Side-chain changes in a minibinder against a Pseudoflavonifractor sporulation protein

The target is a sporulation protein from Pseudoflavonifractor: MTAYYPLLMKLGITPNYVAFSQTACALKLIRGNPDALQLVTKCLYPDVAKQFGTNWKAVERNIRSAADIAWRCNPQLVTNLAGYPLMERPKAAQFIAILSRADVSSLS

The starting minibinder is: MTFREALAAVKRFIKEGKLTSARAEVYAEMGELLAELEREELESEEIDERRLRQIYYQQRVVKKRLMRLLEEVAAAEAQ

Backbone model:
């Protein structure tokens, strides 16, 4: 079991949301290809979209919704994971980057 | 078919290479999480009935996704 799933739950993002599945999928894809984080609209979001039979803008919107839930439910945890001050809800790409950095140490 | 049966079947197909997508792996891992959360709650000293009902609800949602993956395998094998 990857560490991402309990983390998403702590942030208030539950498995019943499509946002949960798409955020988890994005993180899994970054784990297999870290360069995807640098190319979110060209590579990451389209790759997730292909998995779910949708388009990259819908994926970005769903990840933005996950970030909104996380910020509203547990802004302290989001800020701690970021490691720098957050003055507002992180953007979708920023949220993915925050999550991807937080879970790198669980790879083994 | 129960949630646990669907989960076991999807996990088997992933091991056999019949399901290879990241989406399939995500749904299997989500199912494993929900099974573990159910186990932990049932083993607790004081069961939180509301939390357990939410876990069962989320299992039903994930089960639908697992069943669709099984349908994809069945369709591919009928080809």
């Amino acid at each position: 079991m990857t560490a991402y799933y309990p983390l998403l739950m702590k942030l208030g993002i539950t498995p019943n949301y499509v946002a949960f599945s798409q955020t988890a999928c994005a993180l899994k894809l970054i784990r297999g290809n870290p360069d995807a984080l640098q190319l979110v609209t060209k590579c990451l979001y389209p790759d997730v979209a292909k998995q779910f039979g949708t388009n990259w803008k819908a994926v970005e919107r769903n990840i933005r919704s996950a970030a909104d839930i996380a910020w509203r439910c547990n802004p302290q945890l989001v800020t701690n994971l970021a490691g720098y001050p957050l003055m507002e809800r992180p953007k979708a790409a920023q949220f993915i980057a925050i999550l991807s950095r937080a879970d790198v140490s669980s790879l083994s | 078919m129960t949630f646990r049966e669907a989960l076991a079947a999807v996990k088997r197909f992933i091991k056999e290479g019949k399901l290879t997508s990241a989406r399939a792996e995500v749904y299997a891992e989500m199912g494993e999480l929900l099974a573990e959360l159910e186990r932990e709650e049932l083993e607790s000293e004081e069961i939180d009935e509301r939390r357990l009902r939410q876990i069962y609800y989320q299992q039903r949602v994930v089960k639908k996704r697992l069943m669709r993956l099984l349908e994809e395998v069945a369709a591919a094998e009928a080809q």

All structures and effects on binding described here are computed rather than measured, and they may be mistaken.

The first variant puts histidine in place of Tyr57, on the binder's third helix, and predicted binding goes down relative to the starting design, our reference until something improves on it. The tyrosine rests against Asn16 in a target loop, whereas the histidine finds no lasting contact. The smaller ring probably cannot cover the asparagine as well.

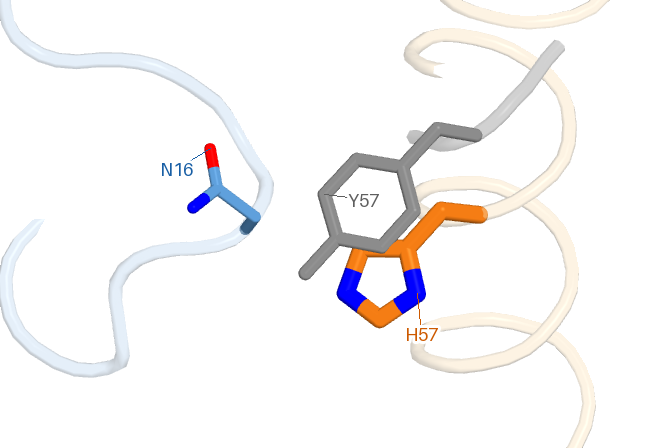
Histidine in place of binder Tyr57, with the old side chain in gray, the new one in orange and target Asn16 in blue. Only one of the repeated predictions is pictured each time, with dashes for its possible hydrogen bonds; the text follows the consensus of the predictions, so the two can differ.

Given alanine in place of Val26, on its second helix, the binder will likely hold the target far less well. The valine nestles against Ala24, Cys25 and Lys28 of a target helix, and with alanine the binder can no longer be placed reliably. I suspect the two missing methyl groups leave a gap in the packing between the helices.

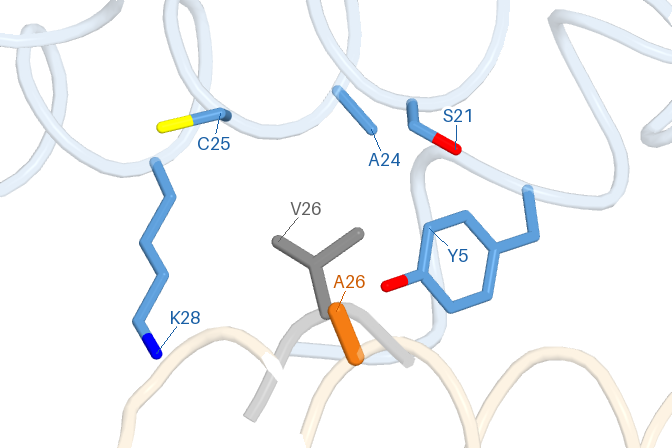
Alanine in place of binder Val26, with target Tyr5, Ser21, Ala24, Cys25 and Lys28.

With threonine in place of Glu25, also on the binder's second helix, the modelled interface is much less stable. The glutamate lies along target Lys28 and forms a salt bridge with it, while the variant has no convincing bound arrangement. Threonine is short, uncharged and less comfortable in a helix, and any of these could contribute.

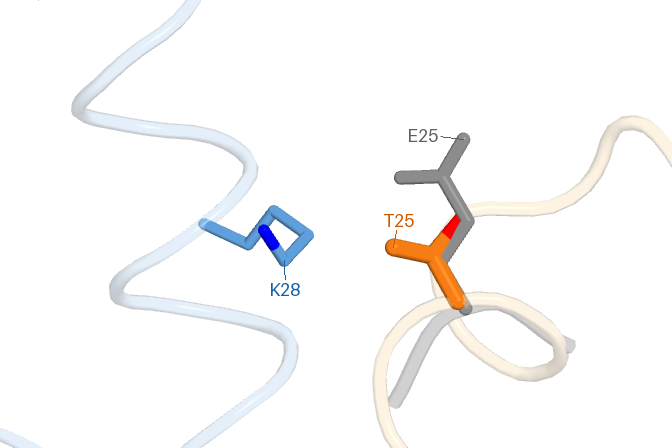
Threonine in place of binder Glu25, beside target Lys28.

By the model's reckoning, phenylalanine in place of Met30 makes a far weaker binder than the reference. The methionine reaches from the second helix to target Pro15, Phe20 and Ser21; with phenylalanine, no trustworthy complex emerges. Both side chains are hydrophobic, so shape is the likely trouble. A flexible chain can bend into a space that will not take a rigid ring.

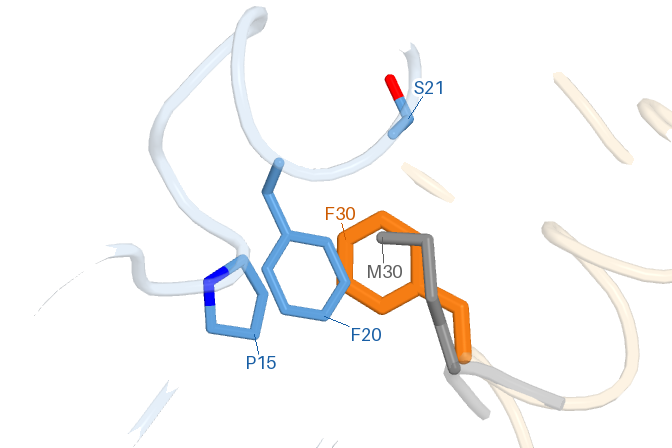
Phenylalanine in place of binder Met30, with target Pro15, Phe20 and Ser21.

Back on the binder's third helix, serine in place of Tyr57 sends predicted binding down. As with histidine, the contact with target Asn16 disappears and the new side chain finds no steady partner. Since neither a smaller ring nor a hydroxyl on a short side chain stands in for tyrosine, its reach and broad surface seem to be what count.

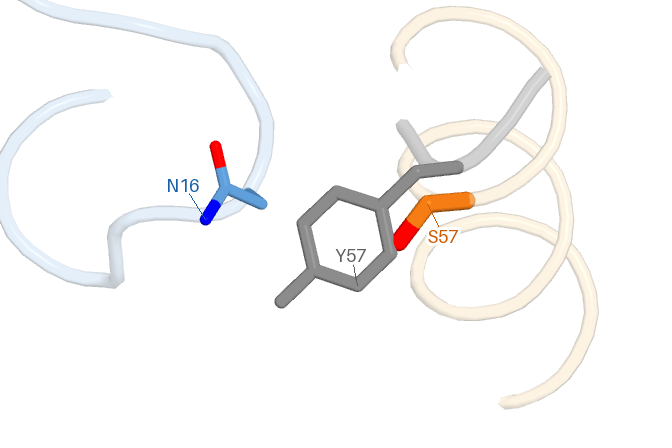
Serine in place of binder Tyr57, with target Asn16.

If the binder has aspartate in place of Glu25, it is expected to bind far worse. The negative charge that pairs with target Lys28 in the reference is still there, yet the binder's position on the target becomes uncertain. Taken with the threonine result, this suggests that charge alone is insufficient, and that glutamate's length or its greater liking for a helix matters.

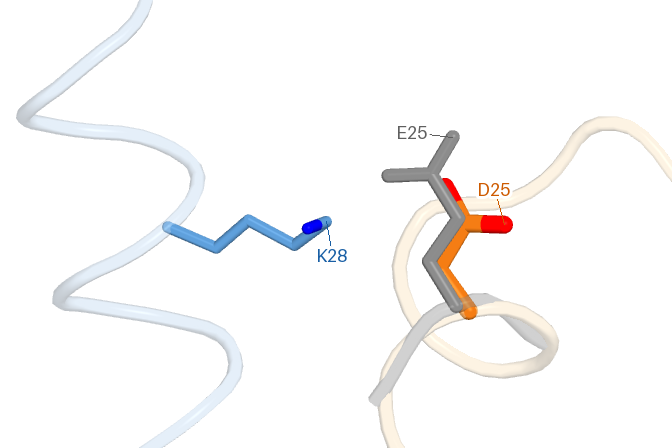
Aspartate in place of binder Glu25, beside target Lys28.

With alanine in place of Val62, on the binder's third helix, the predicted interface is less stable. Neither residue keeps up a contact with the target, and binder Arg65 even gains a hydrogen bond to the backbone of target Pro15. The contacts do not explain the loss, though the valine may help support the binder's own fold.

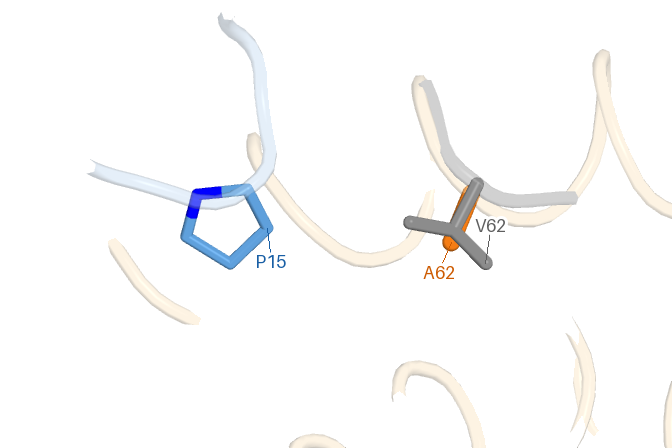
Alanine in place of binder Val62, with target Pro15.

The variant with asparagine in place of Glu36 is computed to be about as good a binder as the reference. This second-helix position makes no persistent contact with the target in either form, which may be why removing its charge matters so little. The change is not kept, and the starting design remains the reference.

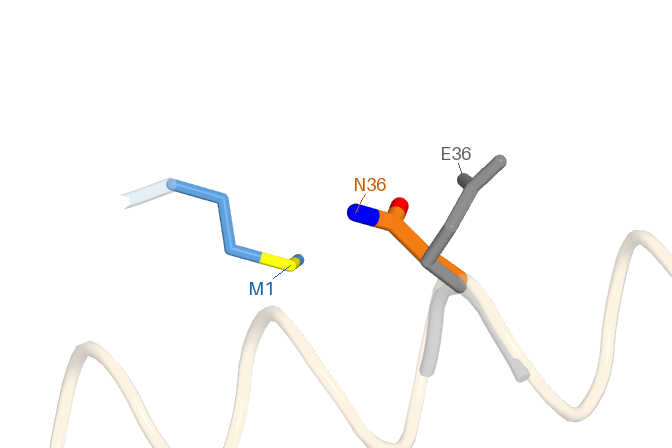
Asparagine in place of binder Glu36, with target Met1.

With phenylalanine in place of Leu33, on the binder's second helix, predicted binding goes up sharply. The leucine touches only target Met1, whereas the ring lies against Tyr5, Pro6 and Met9 on a target helix. Binder Glu29 also picks up a contact with target Met1. That aromatic, proline and methionine surface is largely nonpolar, and a broad ring plausibly buries more of it than leucine can. This variant becomes the reference, and Phe33 is carried forward.

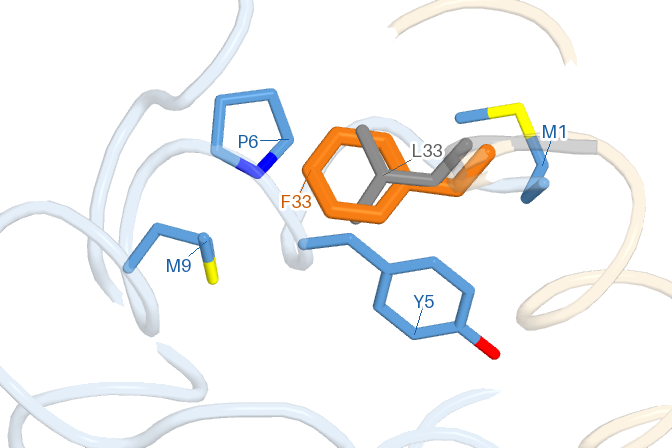
Phenylalanine in place of binder Leu33, with target Met1, Tyr5, Pro6 and Met9.

Given leucine in place of Val26, this new reference will likely bind far worse. The leucine keeps target Cys25 but trades Ala24 and Lys28 for Phe52. Nearby, the backbone of binder Arg23 loses its hydrogen bond to target Gln51, and binder Glu25 and Tyr27 stop packing against target Lys28 and Ser21, respectively. New hydrogen bonds from binder Gln58 and Arg65 to the target's Pro15 and Asn16 loop do not make up for this. Leucine seems to crowd a site that alanine underfills.

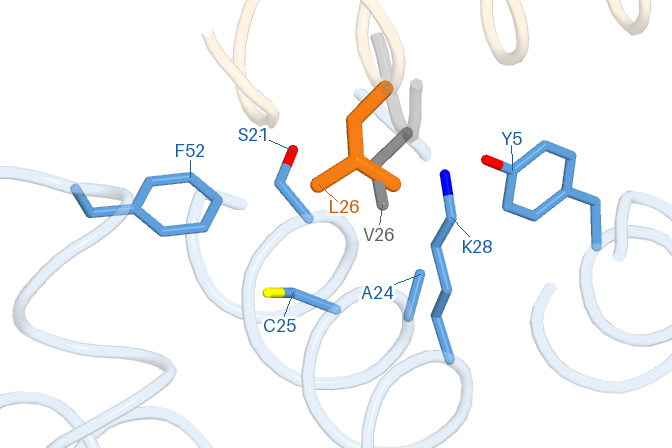
Leucine in place of binder Val26, with target Tyr5, Ser21, Ala24, Cys25, Lys28 and Phe52.

The computed interface is much less stable with leucine in place of Arg23, early in the binder's second helix. Leucine still lies against target Gln51 and Phe52, and its backbone still bonds to Gln51, but the arginine's hydrogen bond to that residue's backbone is gone. Binder Tyr27 leaves target Phe52 and gains a hydrogen bond to target Ser21, while binder Glu29 loses target Met1. Hydrophobic packing apparently cannot replace the arginine's polar tip.

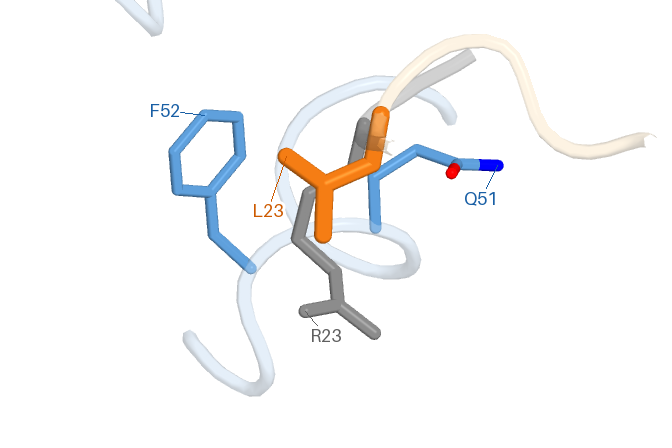
Leucine in place of binder Arg23, with target Gln51 and Phe52.

By the model's estimate, lysine in place of Ala22 gives a far weaker binder. In the reference, this alanine at the start of the second helix makes a hydrogen bond from its backbone to target Gln51; the lysine merely leans on that residue. Binder Val26 and Glu29 lose touch with target Lys28 and Thr2, respectively, although binder Gln58 gains a hydrogen bond to target Asn16. A long, positive side chain so near target Lys28 may push the binder out of position.

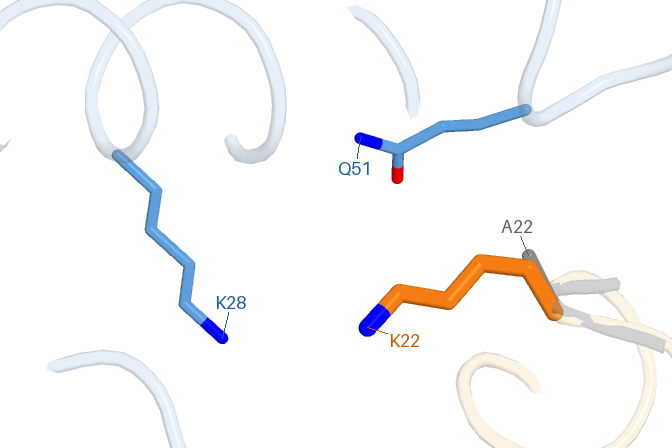
Lysine in place of binder Ala22, with the old binder laid onto the new pose and target Lys28 and Gln51 drawn.

Predicted binding falls steeply with lysine in place of Glu29, on the binder's second helix. The glutamate touches target Met1, Thr2 and Tyr5, hydrogen-bonds to that tyrosine and forms a salt bridge with target Lys28. The variant has no dependable placement on the target. Reversing the charge presumably turns attraction to Lys28 into repulsion, and it also removes the tyrosine's hydrogen-bond acceptor.

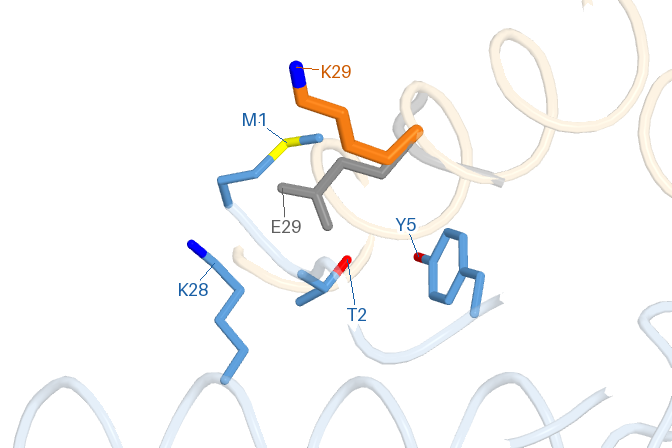
Lysine in place of binder Glu29, with target Met1, Thr2, Tyr5 and Lys28.

If the binder carries tyrosine in place of its own Ser21, in the loop before the second helix, it is expected to bind worse. Either residue only grazes target Gln51. Elsewhere, binder Tyr27 loses target Phe52 and binder Glu29 loses target Met1 and Thr2, while binder Gln58 gains hydrogen bonds to target Asn16. The extra bulk buys no real packing and may disturb how the adjoining helix sits.

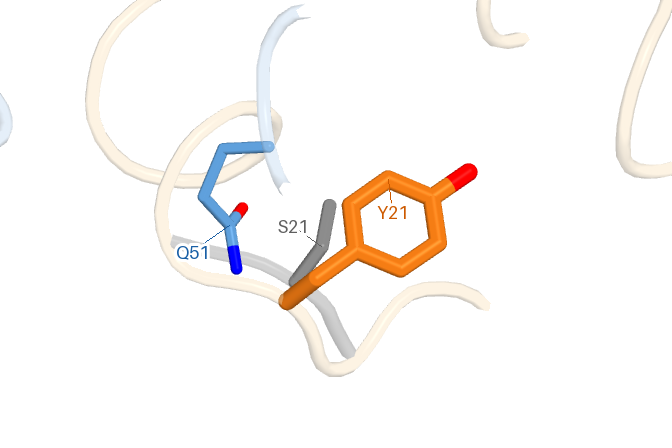
Tyrosine in place of binder Ser21, with target Gln51.

With methionine in place of Leu34, on the binder's second helix, the modelled interface is more stable. Both side chains rest on target Pro15. Binder Gln58 gains hydrogen bonds to target Asn16, including its backbone, while binder Tyr27 gives up target Ser21 and binder Glu29 gives up target Met1 and Thr2. The flexible methionine may fit the proline better. The Gln58 bonds also turn up in variants predicted to be weaker, however, so the contacts do not fully explain the gain. This variant, with Phe33 and Met34, becomes the reference.

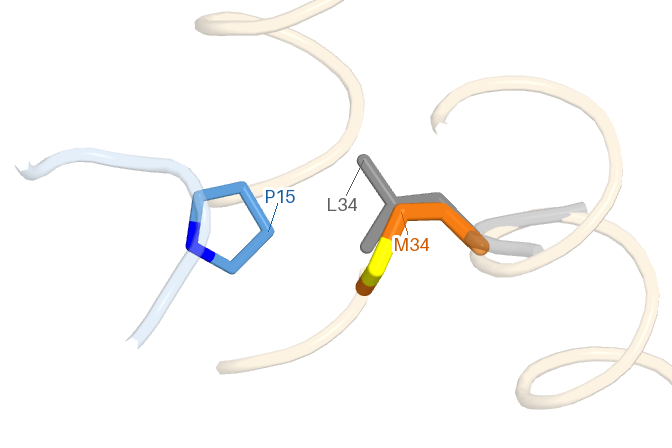
Methionine in place of binder Leu34, beside target Pro15.

The model makes the variant with glutamine in place of Arg23 a far weaker binder than the reference. The arginine packs against target Gln51 and Phe52 and hydrogen-bonds with Gln51, and without it no well-defined complex is found. Glutamine can donate hydrogen bonds, but it is shorter and neutral. Together with the leucine result, this points to a need for arginine's reach, its charged head or both.

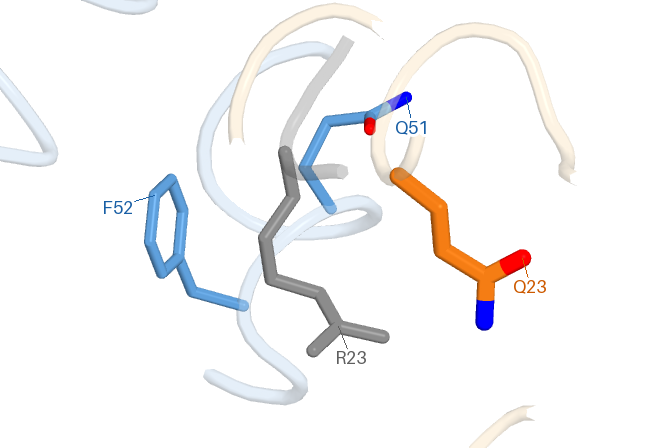
Glutamine in place of binder Arg23, with the variant laid onto the earlier design's pose and target Gln51 and Phe52 drawn.

With valine in place of the binder's Ala22, the predicted interface is about as stable as before. Valine keeps the backbone hydrogen bond and the packing with target Gln51, and it also reaches target Lys28 and Leu29, but binder Val26 loses its contact with that lysine. The gain and loss may cancel. The position seems to tolerate a small nonpolar side chain far better than lysine, but the change is not kept.

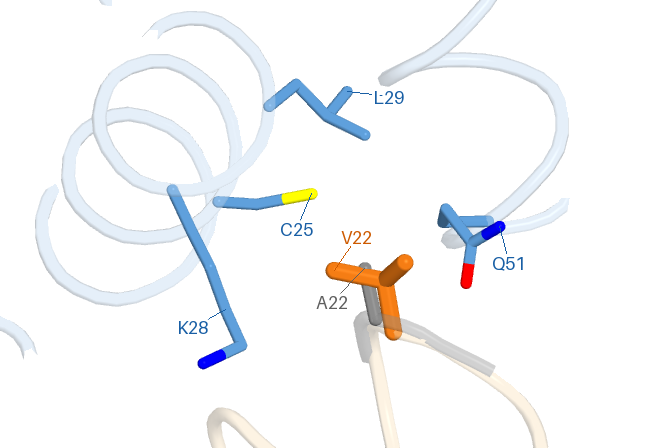
Valine in place of binder Ala22, with target Cys25, Lys28, Leu29 and Gln51.

The best design overall has phenylalanine in place of Leu33 and methionine in place of Leu34. Its interface is modelled with confidence, and it is predicted to bind far better than the starting design.

Its sequence is: MTFREALAAVKRFIKEGKLTSARAEVYAEMGEFMAELEREELESEEIDERRLRQIYYQQRVVKKRLMRLLEEVAAAEAQ

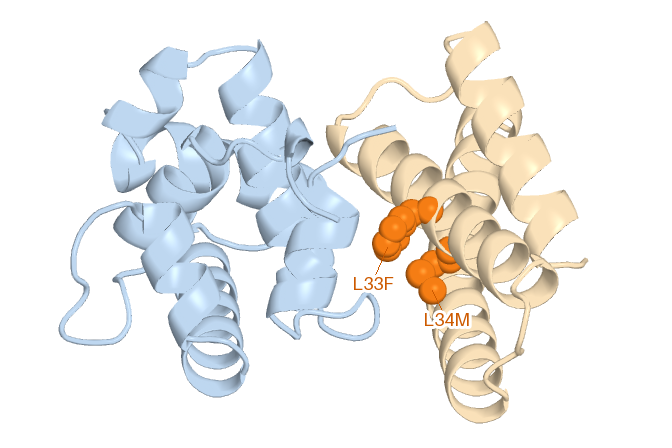
The whole final complex, with the target in pale blue, the binder in pale orange and binder Phe33 and Met34 as orange spheres.

What the predictions favor against this target is a binder whose second helix carries most of the interface with closely fitted hydrophobic side chains. The largest gain comes from phenylalanine at binder position 33, covering target Tyr5, Pro6 and Met9. Around target Pro15, flexible methionine is preferred to phenylalanine at binder position 30 and to leucine at 34. Binder position 26 calls for valine against target Ala24, Cys25 and Lys28, with both a smaller and a larger side chain faring much worse.

Around that core, the predictions favor glutamates at binder positions 25 and 29 to pair with target Lys28, arginine at 23 for target Gln51 and Phe52, and a small nonpolar residue at 22. On the binder's third helix, Tyr57 is worth keeping, as it joins Gln58 and Val61 against target Asn16. The changes to avoid in the binder are lysine near target Lys28, shorter side chains at 23, 25 or 57, tyrosine in the loop at 21, and trimming Val62 to alanine, which is predicted to cost binding even though that residue has no steady contact with the target.